Designing a minibinder against a DUF234 domain-containing protein

The target was a DUF234 domain-containing protein from Streptosporangiales, and the sequence used may cover just one domain. Its site was a largely helical surface, with hydrophobic and aromatic side chains bordered by charged ones and a few loop residues.

Target sequence: MGFVNPFLAFYLGPLSRYRADIELGAGPDVVQALYEAMSEHLGQVYEEAFRDHLRRRAAARELGPRVVAVGPWWKDDGQDEIDAVVLAEPARTRVPVLVGEAEWSRTVDAERLRARLSRKAAKLTGDVDALTYAVCAREEVTHVREGVLPITAADVFRP

Starting binder, 91 residues: GEEEEEEKRKIFEEAAKIAEEFFESLLELLIKRKINEEKADSVLPNNKDSFLDLALSSGESSEVKREFLEEFLELGEKQLEKIKKVAEKLS

Folding the sequences together gives this model.
């Protein structure tokens, strides 16, 4: 079981805290915490859908030859995360070829996300200019430039 | 004051009901998608199994998984908007 259980996290966290907070008189902060937990949960679900979409593109050979993995990435200290890293194996060494980020927001600015992804990816590879940058929004990706692969929910959920 | 605390309690009860409705709607979605009902029900209240993990591990087609995730997000967004409106009553 490699995934955090999104249903269990939603059910046990905010609802359990809500009951205890009422009994302790700390109730006002619970509603905001519930909103934030639900929002974070939906973001995590969308990230999994985004990675699954990239796996489908990889299987269709749309992300280049010899793709061998699609998954999330973290630094050892846990401070930097990348929603999706695509690895290819052209010659017995796995190399990153795409990094990506998904936001459950109607509109996402590709310049902003590319800049953030490029800074994180510098810790992953020395050749950040060779990467494709997948930027995923719910409805629209703006300011798309060379090297960006714009993705929307229409793409993610296309049969 | 006492009046302020009672109003806050009512607002929290409203938020809890919205969360419960989301949970119930999600179970209904799993049933609609013919994902294992028995394992889905087993996550309540002391089971750590995930019905999302059940869908992902069940051997269902990629299409079933994709459709479930899409409907999950649509349902969740509707409930998130309701919770946001409740949160605004506290500001």
């Amino acid at each position: 079981m490699g995934f955090v259980n999104p249903f269990l996290a939603f059910y046990l966290g905010p609802l359990s805290r809500y009951r205890a907070d009422i009994e302790l008189g700390a109730g006002p902060d619970v509603v905001q915490a519930l909103y934030e937990a639900m929002s974070e949960h939906l973001g995590q679900v969308y990230e999994e859908a985004f990675r699954d979409h990239l796996r489908r593109r990889a299987a269709a050979r749309e992300l280049g030859p010899r793709v061998v993995a699609v998954g999330p990435w973290w630094k050892d200290d846990g401070q930097d995360e990348i929603d999706a890293v695509v690895l290819a194996e052209p010659a017995r060494t796995r190399v990153p070829v795409l990094v990506g980020e998904a936001e459950w927001s109607r509109t996402v600015d590709a310049e902003r996300l590319r800049a953030r992804l490029s800074r994180k990816a510098a810790k992953l590879t020395g050749d950040v200019d060779a990467l494709t940058y997948a930027v995923c929004a719910r409805e629209e990706v703006t300011h798309v430039r060379e090297g960006v692969l714009p993705i929307t929910a229409a793409d993610v959920f296309r049969p | 004051g006492e009046e302020e605390e009672e109003e806050k309690r009512k607002i929290f009860e409203e938020a809890a009901k919205i969360a419960e409705e989301f949970f119930e709607s999600l179970l209904e979605l799993l049933i609609k998608r013919k994902i294992n009902e028995e394992k889905a029900d087993s996550v309540l209240p002391n089971n750590k199994d995930s019905f999302l993990d059940l869908a992902l591990s069940s051997g269902e087609s990629s299409e079933v998984k994709r459709e479930f995730l899409e409907e999950f997000l649509e349902l969740g967004e509707k409930q998130l908007e309701k919770i946001k409106k409740v949160a605004e009553k506290l500001s």

All structures here were predicted, and every effect on binding was calculated from them rather than measured.

At the start, the binder's first helix lay against target F7, L15, I22, V31 and M38, among others. Its fourth helix ran along the target from V31 and Y35, past L42 and V45, to D52 and F157. Each mutant was made from the best design so far and compared with it, and all changes were in the binder.

1. The first mutant combined K48->L in helix 3 with K65->R in helix 4. K48 had no stable target contact, while K65 formed salt bridges with target E48 and D52 and sat near target R55. Computed binding went up, and both changes were kept. L48 packed on target H41, and R65 retained the salt bridges without the close approach to R55. Added nonpolar packing or better charge placement could each have helped.

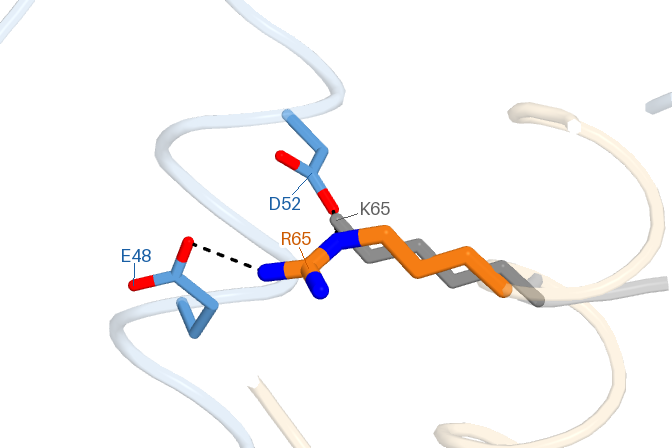
K65->R beside target E48 and D52, with the old side chain gray, the new one orange and target residues blue. The close-ups each come from a single predicted structure, whose polar contacts are dashed; some don't hold up in repeat predictions, and the text doesn't count them.

2. R33->Y in helix 1, E38->K in helix 2 and F72->V in helix 4 came together. Of the old residues, only F72 touched the target, at V45. The mutant was predicted to bind more tightly and became the best design so far. V72 still met target V45, while Y33 and K38 made no steady contact. A large ring was apparently unnecessary at 72, though the gain could not be assigned to any one change.

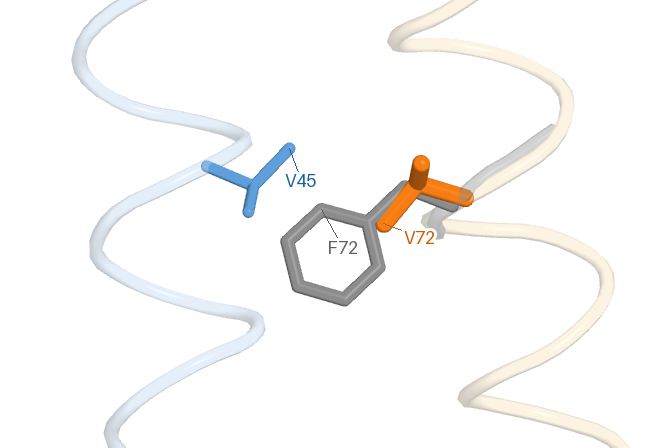
F72->V next to target V45.

3. K34->E reversed the charge of a loop residue with no lasting target contact. The calculation disfavored it, so lysine stayed. E34 did not engage the target either, leaving the result unexplained by contacts.

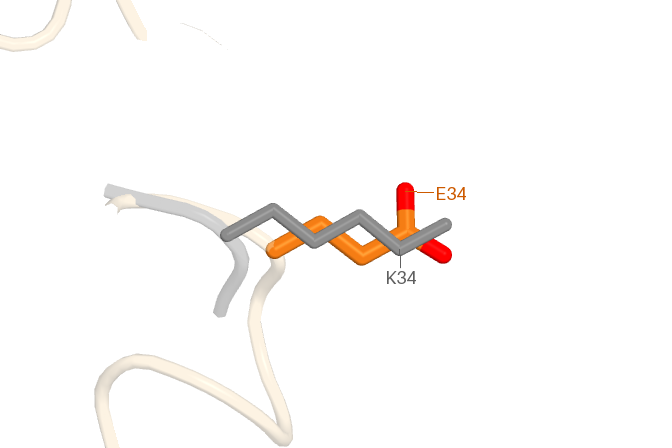
K34->E, with no target residue near enough to draw.

4. This mutant carried E20->R in helix 1, N47->Q in a loop and I83->L in helix 4. I83 had packed on target Y35 and M38, and the other two had no regular partner. Computed binding went down, and the changes were dropped. The binder shifted, R20 reached target L12, and L83 traded target M38 for L34. Binder A15 and L52 lost target V31 and H41, respectively. Side-chain shape at 83 may have mattered, but it was not tested alone.

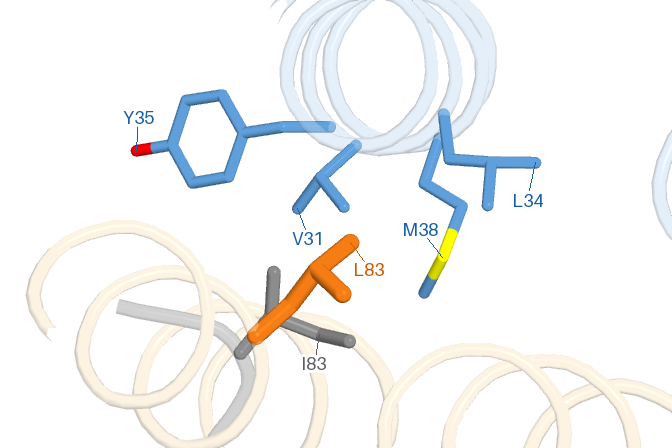
I83->L among target V31, L34, Y35 and M38.

5. L52->Y replaced a helix 3 leucine that rested on target H41 and Q44. It was expected to reduce affinity and was not kept. Y52 packed on target H41 and V45, but the binder moved and its R65 lost the salt bridge to target E48. The larger, rigid ring probably did not fit the original arrangement.

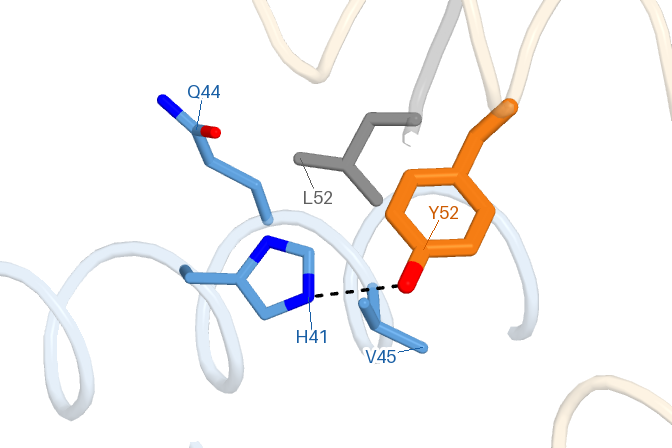
L52->Y near target H41, Q44 and V45.

6. F12->W in helix 1 and L44->V in a loop accompanied L80->E in helix 4. F12 had touched target I22 and V30, L44 had no steady contact, and L80 lay against target Y35, M38, S39 and L42. The mutant was predicted to bind much more weakly and was discarded. W12 moved onto target G27, P28 and V31. E80 hydrogen-bonded to target S39 and W104 but lost M38, and binder E77 lost its own bond to W104. One likely cost was placing a carboxylate in mostly nonpolar surroundings, where hydrogen bonds may not repay the loss of water.

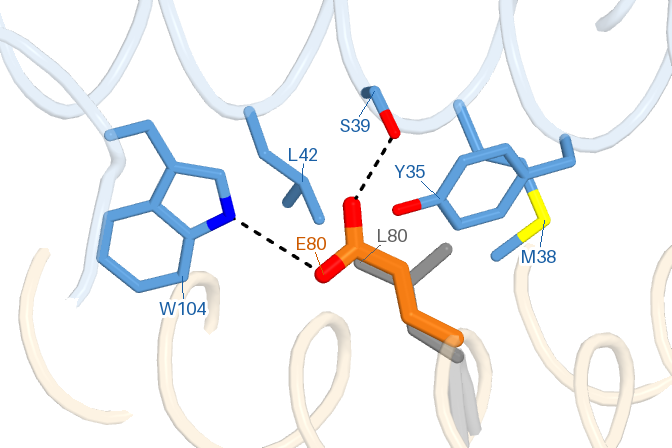
L80->E among target Y35, M38, S39, L42 and W104.

7. N47->K altered a loop residue that had no consistent target contact. The change was predicted to be harmful and was set aside. K47 found no partner, yet the binder shifted. Asparagine may have helped shape the loop, but the contacts offered no explanation.

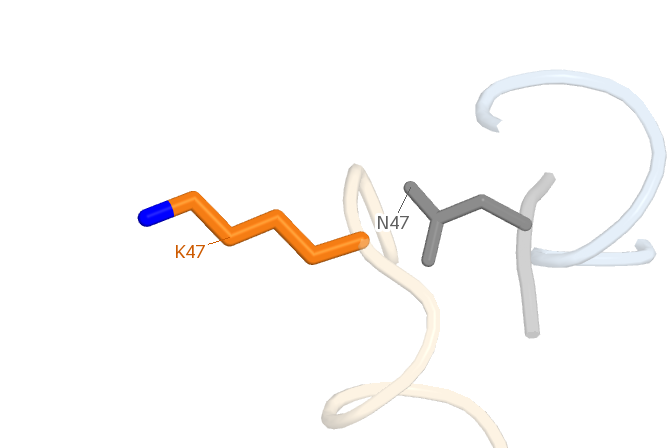
N47->K, with the old binder laid onto the new pose and no target residue close enough to draw.

8. N47->Y was joined by L56->K in helix 3 and L69->S in helix 4. N47 had no steady partner, L56 touched target E48, and L69 packed on target V45 and A49. Computed binding went down sharply, and none was retained. In a shifted pose, Y47 reached target P14 and K56 still touched target E48, but S69 only grazed target V45, A49 and F157. A small polar serine probably left that hydrophobic patch poorly covered, although the other changes may have contributed.

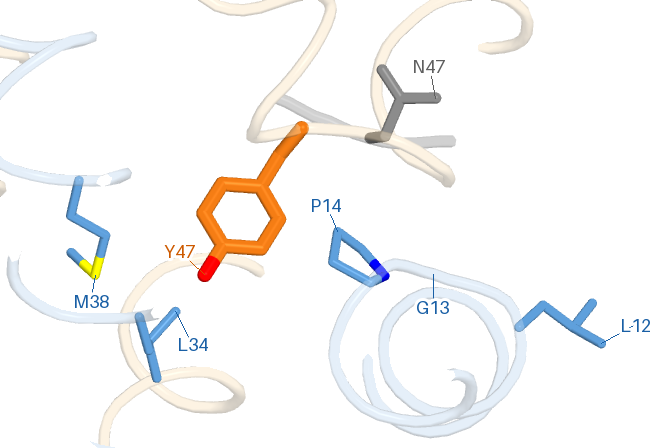
N47->Y near target L12, G13, P14, L34 and M38.

9. L56->G was paired with E77->K in helix 4. L56 had packed on target E48, while E77 made a hydrogen bond to target W104 and a salt bridge to target R138. The calculation strongly disfavored the pair, which was dropped. The binder moved, G56 lost contact, and K77 put a positive charge beside target R138. Turning attraction into repulsion was a plausible cause, and glycine may also have loosened helix 3.

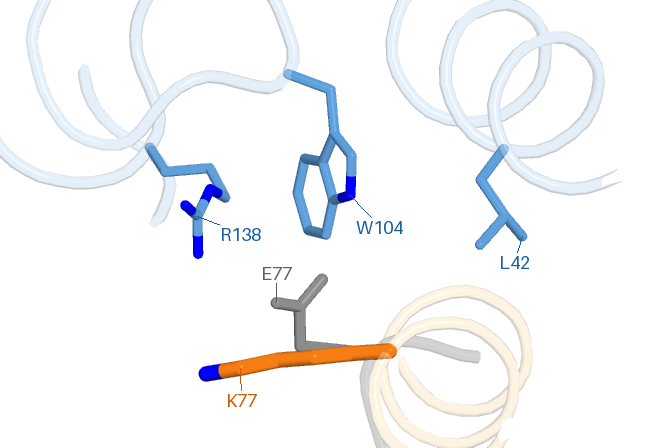
E77->K near target L42, W104 and R138.

10. K34->E and L52->Y were now tried together, replacing the lysine without a target partner and the leucine on target H41 and Q44. The mutant was predicted to bind more weakly, as each single change had been, and was not adopted. Y52 again met target H41 and V45 in a shifted pose, and binder R65 again lost its salt bridge to target E48. The repetition suggested that tyrosine itself disturbed the fit.

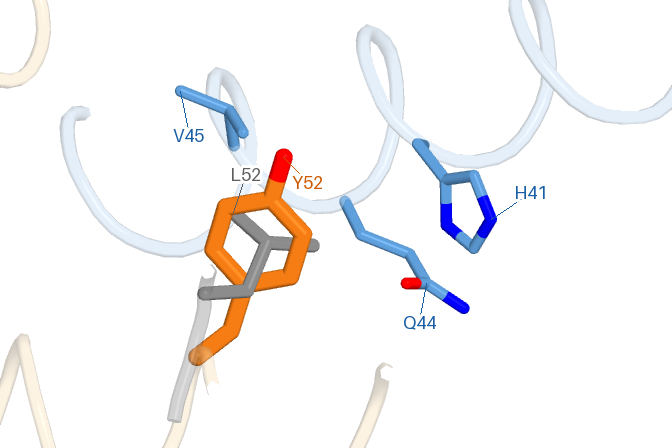
L52->Y beside target H41, Q44 and V45.

11. F23->L changed a helix 1 residue that had no steady contact with the target in this design. It was expected to reduce affinity greatly, so phenylalanine remained. L23 did pack on target L8 and Y11, while binder L52 lost target H41. The contacts hardly explained so large an effect; perhaps the ring had supported the binder's own helix packing.

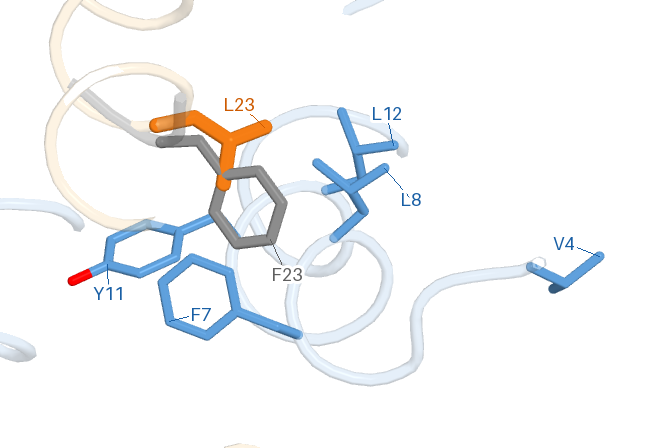
F23->L near target V4, F7, L8, Y11 and L12.

12. F68->Y added a hydroxyl to a helix 4 residue with no regular target contact. The calculation favored it, and this became the best design so far. Y68 made no steady contact either, but binder F22 gained target H41 and binder L48 gained target M38. Meanwhile binder L52 left H41, and binder R65 lost its salt bridge to target E48. Any benefit was presumably indirect, through small adjustments in packing.

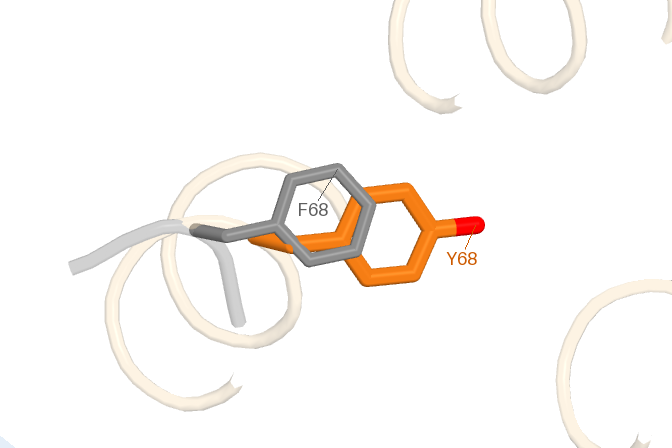
F68->Y, with no target residue within drawing range.

13. P45->G in a loop, F51->P in helix 3 and V72->T in helix 4 were made together. P45 had brushed target F10, F51 had no stable contact, and V72 packed on target V45. The combination was predicted to be harmful and was not carried forward. T72 still touched target V45, but the binder shifted, bringing P51 onto target W74 and pulling binder L48 off target M38 and H41. Removing one proline and adding another may have reshaped the backbone around helix 3.

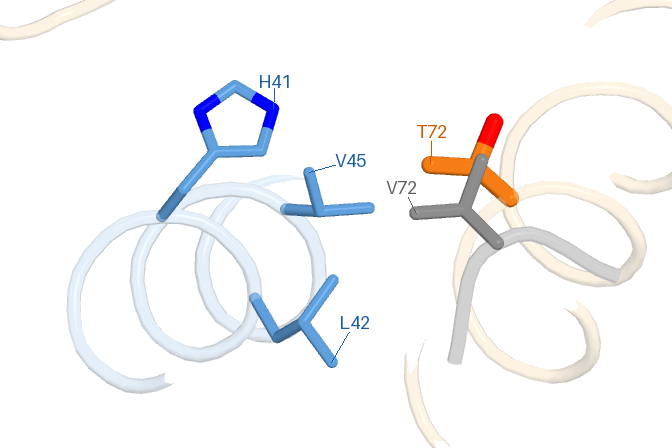
V72->T near target H41, L42 and V45.

14. F51->P was next combined with L52->Y. F51 had no steady partner, whereas L52 now lay on target Q44, V45 and E48. Computed binding went down steeply, and both were discarded. Neither new residue held a target contact in the shifted pose, and binder L48 and L56 lost theirs too. Proline lacks the backbone NH used in helical hydrogen bonding, so together with the bulky tyrosine it may have dislodged helix 3.

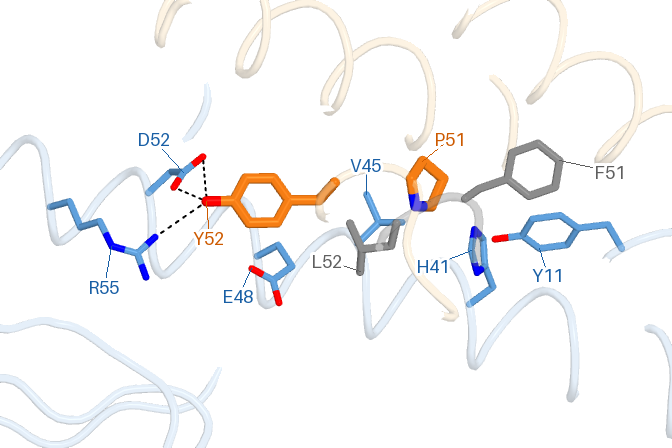
L52->Y and F51->P, with the old binder laid onto the new pose, near target Y11, H41, V45, E48, D52 and R55.

15. This mutant had E24->R in helix 1, with S62->G and I83->K in helix 4. E24 had touched target L8, S62 lightly met target R56, and I83 packed on target Y35 and M38. It was strongly disfavored by the calculation and abandoned. No reliable complex was predicted, so new contacts could not be read. A charge on the hydrophobic patch at 83 was one possible cause.

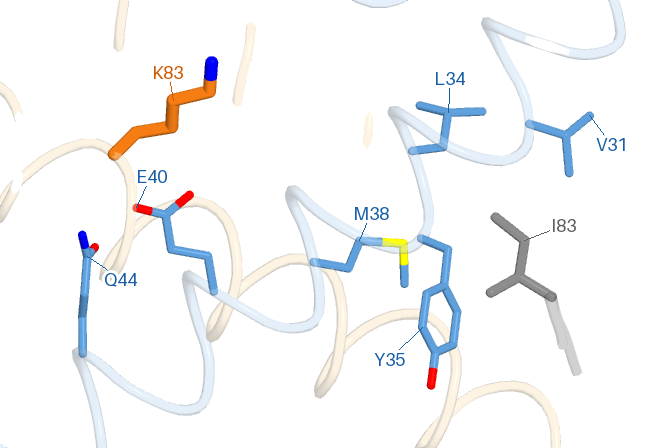
I83->K, with the mutant laid onto the earlier design's pose, near target V31, L34, Y35 and M38.

16. L54->V in helix 3 accompanied L73->V in helix 4. L54 had no lasting target contact, while L73 nestled among target L42, V45, Y46, W104 and F157. The mutant was predicted to bind far more weakly, and both leucines stayed. V73 no longer reached target V45 or Y46. Binder L69 also lost V45, and binder E77 lost its hydrogen bond to target W104. The shorter side chain probably underfilled this pocket, though V54 might also have affected the fold.

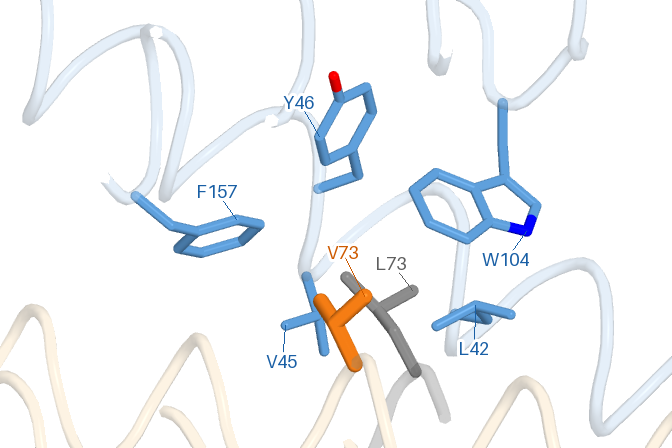
L73->V among target L42, V45, Y46, W104 and F157.

17. L48->I came with K84->N in helix 4. L48 had packed on target M38 and H41, and K84 on target Y35. The pair was expected to reduce affinity and was not kept. I48 retained target H41 and added a backbone hydrogen bond to it, but lost target M38; N84 still touched target Y35. Isoleucine's earlier branching or asparagine's shorter chain may have given poorer packing.

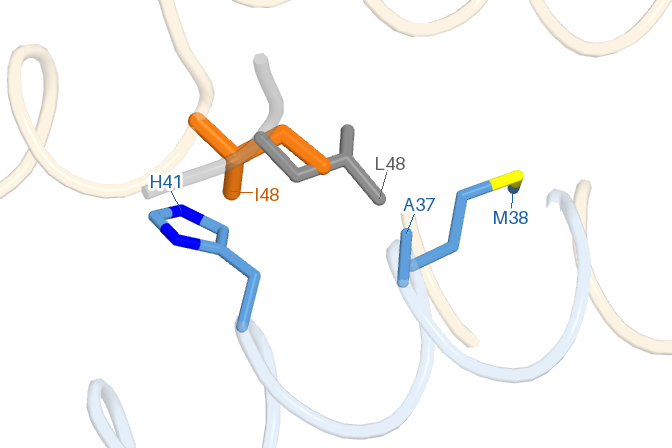
L48->I beside target A37, M38 and H41.

18. F51->R in helix 3 was combined with G76->L and I83->Y in helix 4. F51 had no steady contact, G76 just reached target L42, and I83 sat on target Y35 and M38. The changes were predicted to be very harmful and were dropped. The binder's placement was too uncertain to assign contacts. Extra bulk at 76 and 83 may have kept helix 4 from lying close to the target.

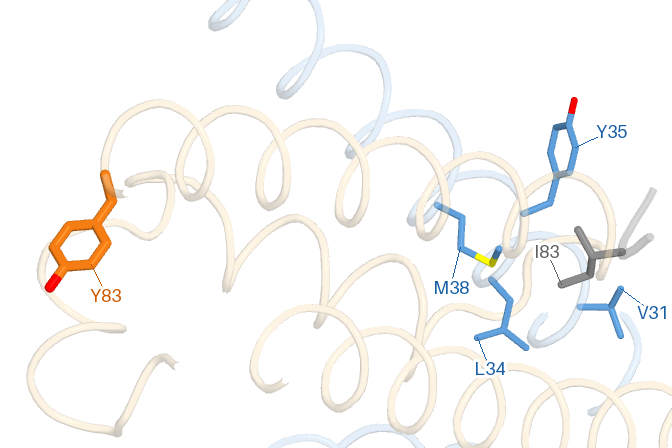
I83->Y, with the mutant laid onto the earlier design's pose, near target V31, L34, Y35 and M38.

The best design overall was mutant 12, carrying R33->Y, E38->K, K48->L, K65->R, F68->Y and F72->V. Its interface was modelled with confidence, and it was predicted to bind much more tightly than the starting binder.

Final sequence: GEEEEEEKRKIFEEAAKIAEEFFESLLELLIKYKINEKKADSVLPNNLDSFLDLALSSGESSEVRREYLEEVLELGEKQLEKIKKVAEKLS

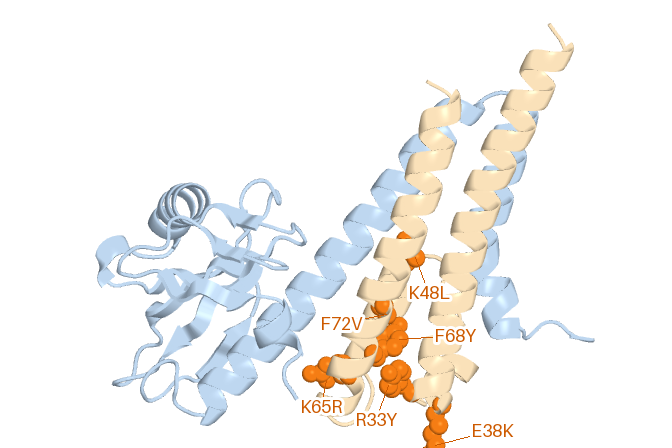
The whole final complex, with the target pale blue, the binder pale orange and side chains that differ from the start as orange spheres.

The predictions favored a close-fitting hydrophobic face on binder helix 4: L69 on target V45 and A49, L73 in the pocket by target Y46, W104 and F157, and L80 and I83 on target Y35 and M38. Valine sufficed at binder position 72, and glycine at 76 probably left needed room. Charges complemented this face, with binder E77 meeting target W104 and R138, and binder R65 pairing with target D52. Binder F12 and F22 covered target V31 and M38, respectively, while leucines at binder positions 48 and 52 packed along the target from M38 to E48.

The calculations argued against shrinking or charging the helix 4 hydrophobic residues at 69, 73, 80 and 83, adding bulk at 76 or 83, placing a positive charge at 77, or putting proline in helix 3, although these were all tested alongside other changes. Single changes gave firmer support for keeping binder F23, K34, N47 and L52, and for tyrosine at 68, even where the residue had little direct contact with the target.